Side-chain swaps in a minibinder against a PepSY-like protein

An exposed β-strand edge offers a binder backbone hydrogen bonds, but the side chains around it must also be accommodated. On this target, a beta-lactamase-inhibitor-like, PepSY-like protein from Flavobacteriaceae, they were largely acidic at one end, nonpolar in the middle and basic at the other. None of these binders was made or assayed, and all structures and binding effects are predictions.

Target sequence: MKNFIIGLLVLGLTNLSVAQNKSLSQSELLPEVTIVPRNLTYISKVVDDNAPLKVKKLERTVARYDVTEHPDFELEDIQAFEVIFQESNARVIATYDEAGKILKSFEKFKNIALPKNIVKQIMMKYPGWHFESDTYLVRYFQGKEAKKYYTVKLLKDDNRIKLKIDPSGRIL

Starting binder: EREVYDIVDDDGNSIRLLKYRFRDKDGGIYIYVYIFIKDDDDDDDAADLVDAVVSAIEESVLNF

In silico complex, binder last:
């Protein structure tokens, strides 16, 4: 009997074992990235694909936050869970129910990189104006579409204007 | 750590606020958790006090 199949299997297992052993020797715990199904709807409503990665990263942090793991979660007569996520240029407040589902949120991001479509629309309508600052705002209520807009301040000489722009680039 | 506040309005209604501050592992995000607990049974005035305090916290986001 020829052991060709066994020899091929041993070589395959040896390579797999070495790779798996390296994974085990790098046995960091499995990533603590937890998929939180109860807040997938929140993510689907608030995330804008054209928004900067820092915006999306904070929104995912809000969606993954689990109030049910809080040590005081089991207290009786809890009226509200209000959570503020604070970064240097961003603040999000989210209201969670007792199951950890997001009922509402309000997001404010300051001086983020504007999506290219928004920059193009502004430059077409306001040639010669310079960008001074911007704010990205998102308001979410469970069961409704998220309301998202940019506020942009433009400067030309000593004149300032403030624009409100939706994510499609429509100046409102 | 946990901070505990008993919040009382001018009418004597009270709530207990548990406030937690967390910092993420990389130090880039502060997380403030506010747990509002009714101090007494089904008092509707306590719910109004909770709403007033929550609104003040939400306005801090607007003024950020």
């Amino acid at each position: 009997m020829k052991n060709f199949i066994i020899g091929l299997l041993v070589l395959g297992l040896t390579n797999l074992s070495v790779a798996q052993n390296k994974s085990l020797s790098q046995s960091e715990l499995l990533p603590e990235v937890t998929i939180v199904p109860r807040n997938l709807t929140y993510i689907s409503k608030v995330v804008d694909d054209n928004a900067p990665l820092k915006v999306k990263k904070l929104e995912r942090t809000v969606a993954r936050y689990d109030v049910t793991e809080h040590p005081d979660f089991e207290l009786e007569d809890i009226q509200a869970f209000e959570v503020i996520f604070q970064e240097s240029n961003a603040r999000v407040i989210a209201t969670y129910d007792e199951a950890g589902k997001i009922l509402k949120s309000f997001e404010k991001f300051k001086n983020i990189a504007l999506p290219k479509n928004i920059v193009k629309q502004i430059m077409m309508k306001y040639p010669g104006w310079h960008f001074e600052s911007d704010t990205y705002l998102v308001r979410y209520f469970q069961g409704k579409e998220a309301k998202k807009y940019y506020t942009v301040k433009l400067l030309k000489d000593d004149n300032r204007i403030k624009l409100k722009i939706d994510p499609s680039g429509r100046i409102l | 750590e946990r901070e505990v506040y008993d919040i009382v309005d001018d009418d004597g209604n009270s709530i207990r606020l548990l406030k937690y501050r967390f910092r993420d592992k990389d130090g880039g995000i502060y997380i403030y958790v506010y747990i509002f607990i009714k101090d007494d049974d089904d008092d509707d005035d306590a719910a109004d006090l909770v709403d007033a305090v929550v609104s003040a916290i939400e306005e801090s986001v607007l003024n950020f």

The 64-residue binder paired its third strand with target residues D77 to Q86. Its second strand lay near target H70 and D72, and its helix crossed the target's sheet. A script chose the swaps, and each variant was compared with the best design so far, termed the parent.

The first variant, Y20→W + Y30→L + Y32→R, replaced three tyrosines. Y20 had touched target H70 and hydrogen-bonded to D72, while Y30 and Y32 paired with target Q86 and I84. Predicted affinity decreased sharply. No reliable binding arrangement emerged, so the loss could not be traced to a particular tyrosine.

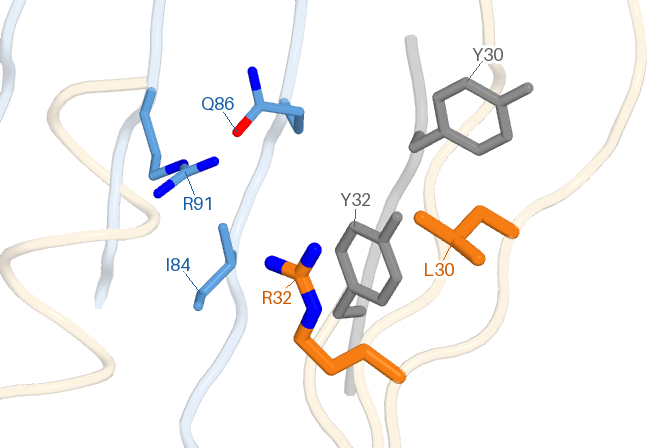
Y32→R and Y30→L overlaid on the parent's pose near target I84, Q86 and R91, with old side chains gray, new ones orange and target residues blue. Dashes in these pictures mark polar contacts in a single prediction; the description keeps to bonds found in a majority of the models.

E58→L changed a helix glutamate that had touched target I93 and formed a salt bridge with K104, close to the acidic E82. The swap was predicted to be advantageous and was kept. The binder shifted, and its leucine rested against target F106. Nonpolar contact and relief of charge repulsion probably outweighed the lost salt bridge.

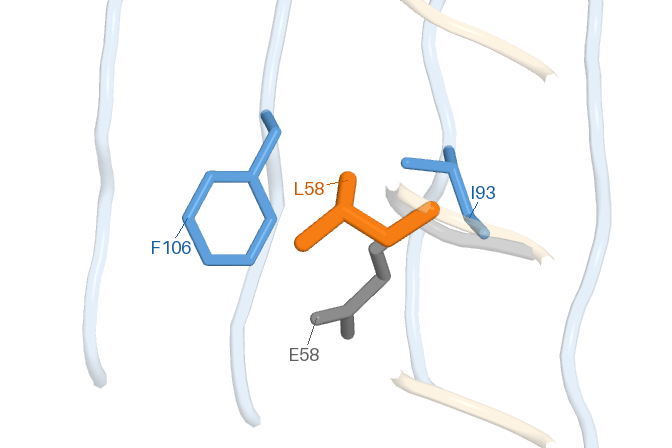
E58→L near target I93 and F106, with the earlier binder overlaid on the new pose.

In Y20→V + F64→Y, the old tyrosine had engaged target H70 and D72, and the terminal phenylalanine had nestled among target N89, A90, R91, K108 and K110. The pair was predicted to be very damaging and yielded no dependable complex. Valine lacks the hydrogen-bonding hydroxyl, and a hydroxyl added at position 64 may have fitted poorly.

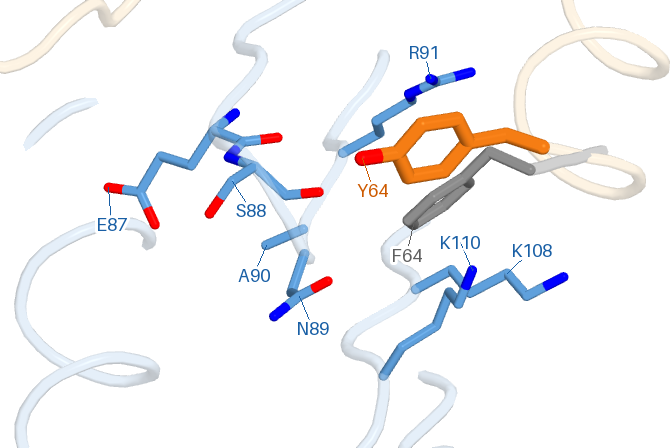
F64→Y overlaid on the parent's pose among target N89, A90, R91, K108 and K110.

L17→R + I29→L + D43→V altered an isoleucine lying against target F85 and E87, and two residues without lasting target contacts. It was predicted to diminish binding greatly, and the binder's placement became uncertain. The contacts offered little explanation, though the binder's own fold may have suffered.

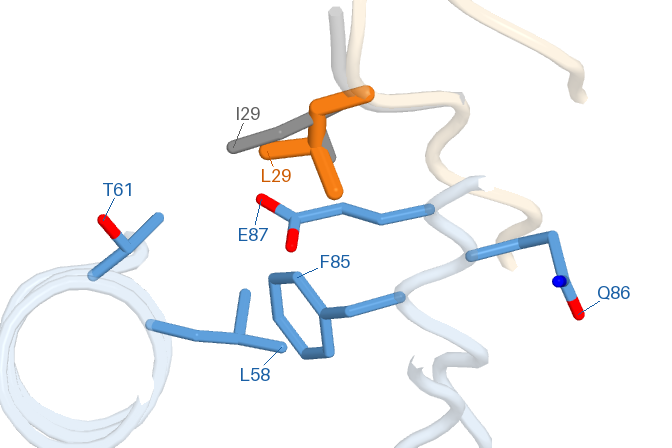
I29→L near target L58, T61, F85 and E87.

K19→I + F64→L replaced a lysine touching target L13 and the ring held between target R91, K108 and their neighbors. A large decrease in predicted affinity followed. With no trustworthy model of the complex, loss of the ring remained only a plausible cause.

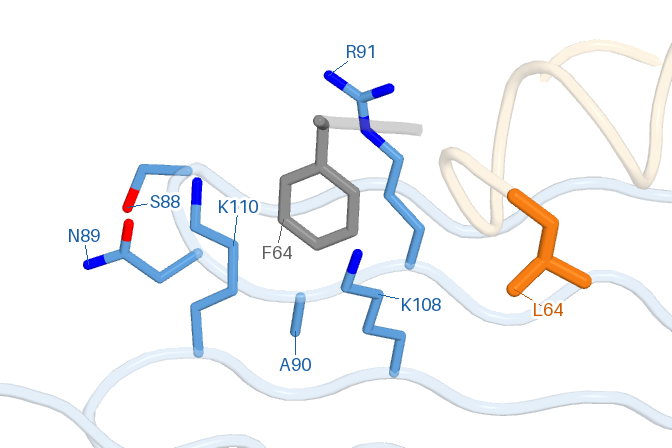
F64→L overlaid on the parent's pose near target N89, R91, K108 and K110.

Y32→F + V61→D changed two neighbors of target I84, with Y32 also touching target Q86 and V61 target R91. This variant was predicted to be very harmful. F32 preserved the tyrosine's contacts, whereas D61 left I84 and only grazed target R91 and K108. Charge at a nonpolar position was the likelier cause, despite the basic residues nearby.

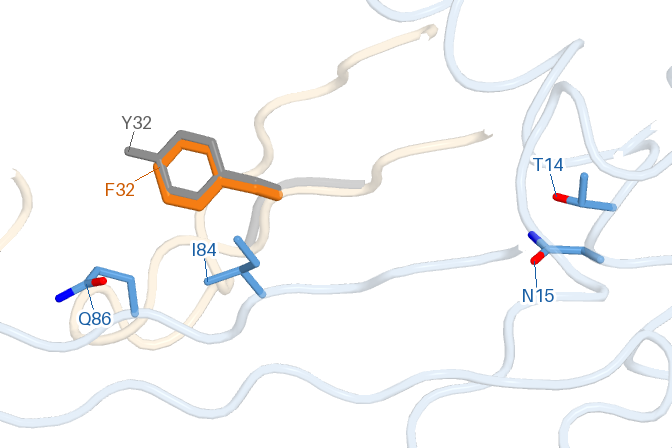
Y32→F beside target I84 and Q86.

In L18→R + G27→N + F36→L, the original L18 had brushed target D72 and L75, G27 had skimmed target E87, and F36 had covered target A80 and E82. Predicted affinity increased, and this variant became the parent. R18 lay against L75 and formed a salt bridge with D72, which binder R2 gave up. N27 grazed target K57, and L36 kept its strand pairing and A80 contact. Arginine plausibly suited this acidic patch, although no swap was isolated.

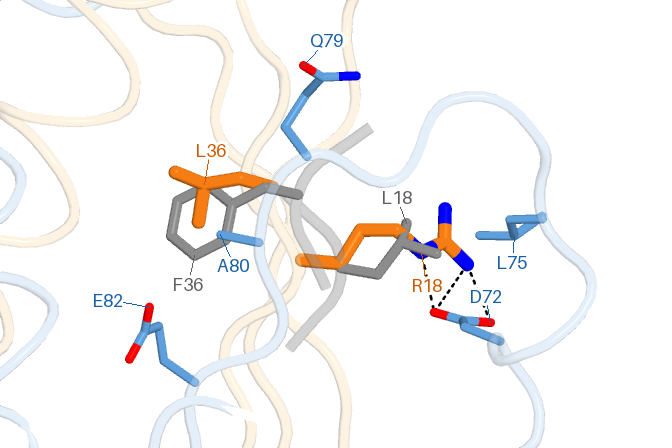
F36→L and L18→R near target D72, L75, A80 and E82.

E1→M + I29→V + F64→L involved a free terminal glutamate, the isoleucine beside target E87 and the ring in the target's R91/K108 pocket. Predicted affinity decreased steeply. The binder shifted, M1 reached target S25 and V29 met target L58, F85 and E87, but L64 held no stable contact. The gains apparently could not offset the vacated pocket.

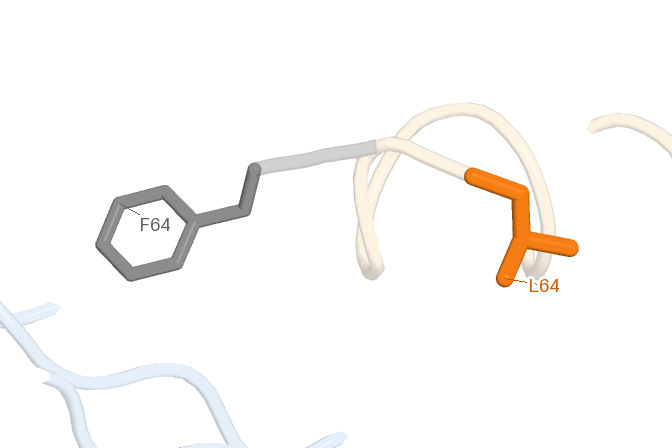
F64→L with the earlier binder overlaid on the new pose and no target residue near enough to draw.

V33→L + F64→L exchanged the same ring along with a valine resting on target H70, F81 and V83. The combination was predicted to be severely damaging. L33 lost V83, and L64 again disengaged. Leucine seemed a poor substitute for a broad aromatic face, although it was never tried alone.

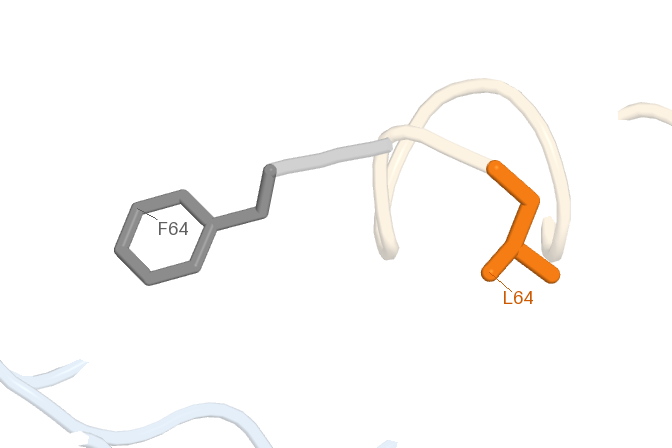
F64→L, with the earlier binder superimposed on the new pose and no target residue in drawing range.

F22→E + R23→Y replaced a ring lying against target H70 and an arginine with no regular target partner. The pair was predicted to be tolerated, without gain, so the parent stayed. E22 hydrogen-bonded to target Y65, Y23 remained free, and binder I29 and Y34 reached target T61 and E82, respectively. These contacts may have balanced the lost ring.

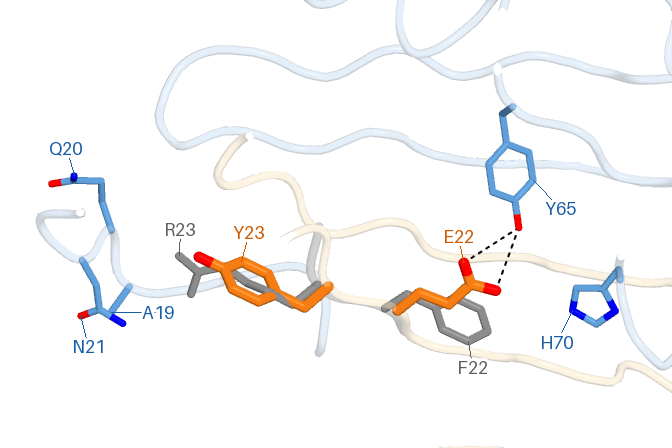
F22→E and R23→Y near target N21, Y65 and H70.

Before N27→R + I37→R, the asparagine had grazed target K57 and the isoleucine had leaned on target D77. The swaps were predicted to diminish binding substantially. R27 touched target T61, while R37 met target L75 and I78 and hydrogen-bonded to the E76 backbone. Binder R18, V33 and L36 lost packing, however, suggesting that the long side chains unsettled the existing fit.

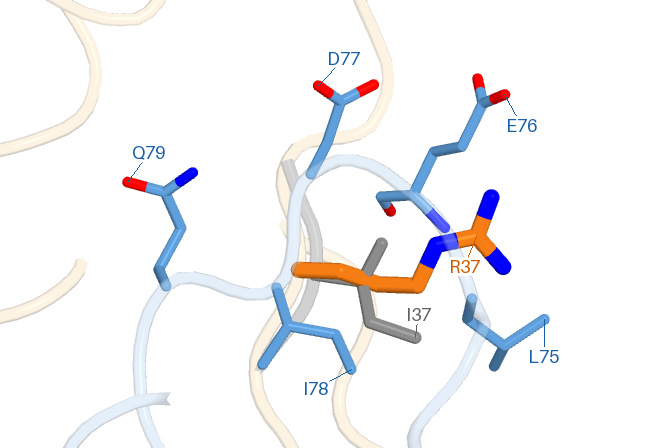
I37→R near target L75, E76, D77 and I78, with the earlier binder overlaid on the new pose.

F22→E alone removed the ring next to target H70. Predicted affinity decreased. The glutamate again hydrogen-bonded to target Y65, which by itself seemed insufficient to replace aromatic packing.

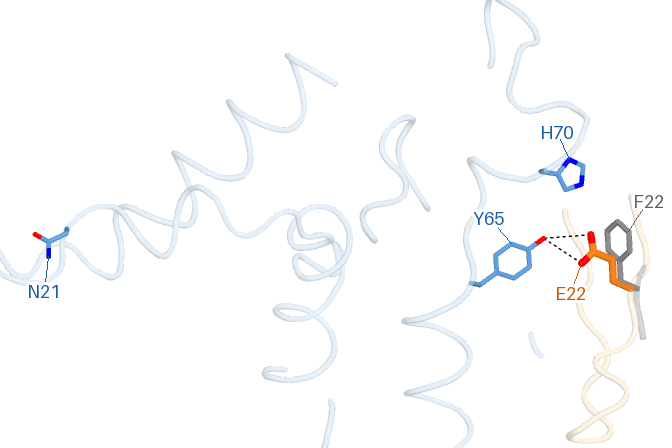
F22→E beside target N21, Y65 and H70.

F22→E + I29→V changed the residues touching target H70 and E87, respectively. Together they were predicted to be harmless, with no advantage, and were not kept. E22 hydrogen-bonded to both Y65 and H70 of the target, and V29 added target L58 and F85, possibly compensating for the missing ring.

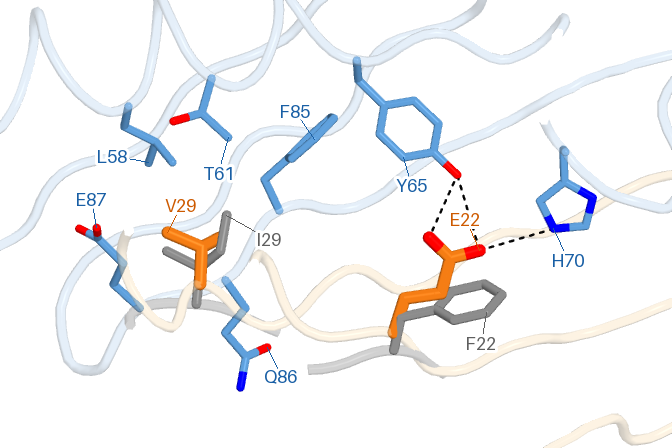
I29→V and F22→E near target L58, Y65, H70, F85 and E87.

R23→Y + S60→E altered the unengaged arginine and a serine whose backbone hydrogen-bonded to target R91. Predicted affinity was essentially unchanged, and the parent was retained. Y23 found no lasting partner and E60 kept the bond, as might be expected of a backbone interaction.

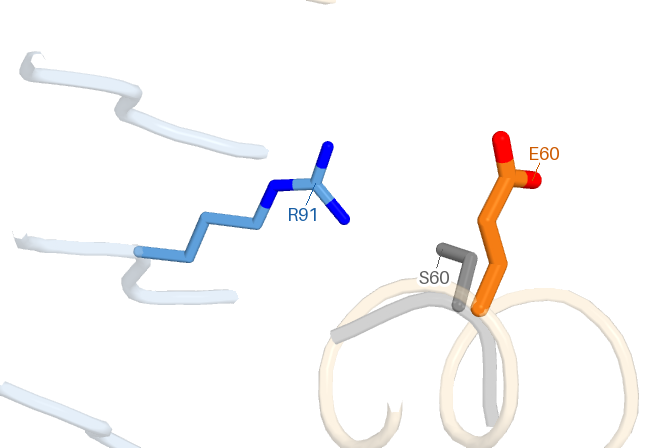
S60→E beside target R91, with the earlier binder overlaid on the new pose.

I37→V + A52→S shortened the side chain on target D77 and changed a helix alanine outside the interface. The variant was predicted to boost binding and became the parent. V37 only skimmed target L75 through Q79, and S52 made no persistent target contact, so the contacts did not explain the gain.

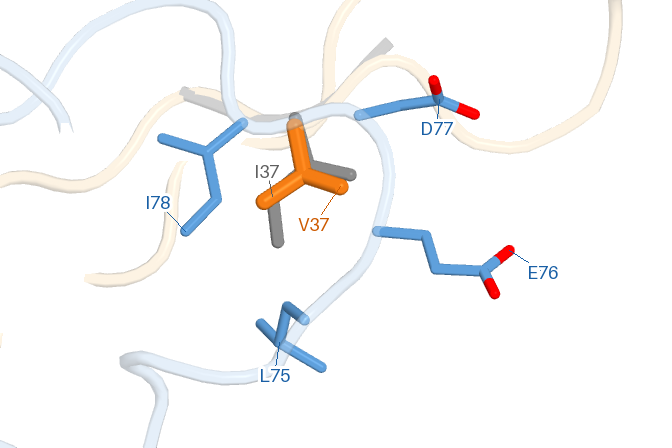
I37→V near target L75, E76, D77 and I78.

V54→Q + S60→E replaced a valine lying against target E82 and the serine bonded to target R91. The pair was predicted to be helpful and was carried forward. Q54 touched target A80 and hydrogen-bonded to E82, while E60 only brushed target L13 and R91, and the backbone bond to R91 passed to binder V61. An amide probably suited the carboxylate better than valine did, although the glutamine was not tested separately.

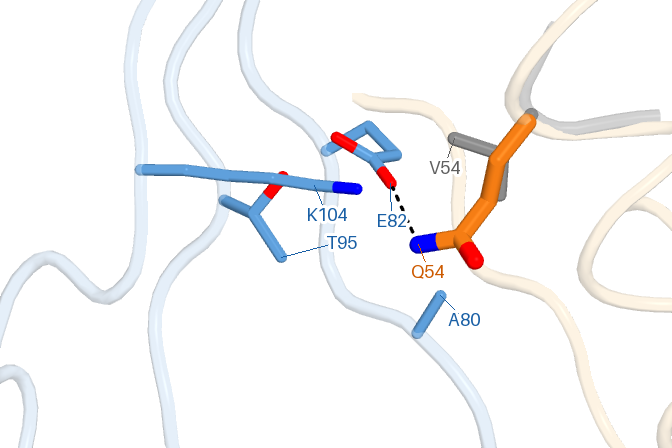
V54→Q near target A80, E82, T95 and K104, with the earlier binder overlaid on the new pose.

The best design carried L18→R + G27→N + F36→L + I37→V + A52→S + V54→Q + E58→L + S60→E. Its predicted binding was far better than that of the starting binder, and its interface was modelled with confidence.

Final binder: EREVYDIVDDDGNSIRLRKYRFRDKDNGIYIYVYILVKDDDDDDDAADLVDSVQSAILEEVLNF

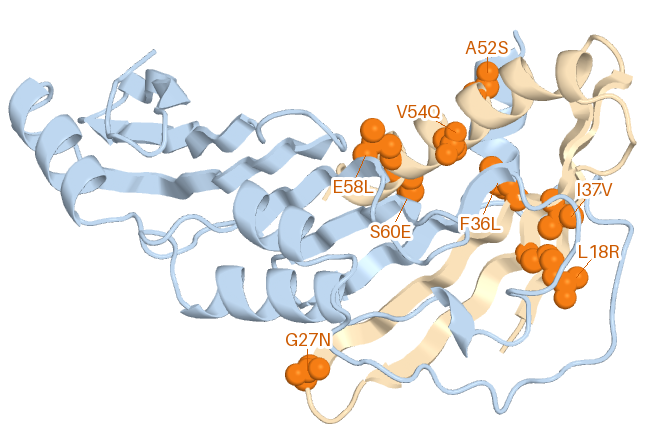
The final complex, with the target pale blue, the binder pale orange and side chains that differ from the start as orange spheres.

Overall, the predictions favored backbone pairing through binder positions 30, 32, 34, 36 and 38, with nonpolar I31, V33 and I35 covering target F85, V83, F81 and I78, and an aromatic residue at 32 over target I84. Near target H70 and D72, they favored binder Y20, F22 and a positive R18. On the binder's helix, they preferred a neutral hydrogen-bond donor at 54 facing target E82, leucine at 58 against target F106, and a nonpolar residue at 61, followed by F64 in the target's R91/K108 pocket.

The predictions disfavored an acid at binder position 58 and uncompensated loss of the ring at 22, the only preferences established by single swaps. Combined swaps also argued against an acid at 61, paired arginines at 27 and 37, and replacement of Y20 or F64.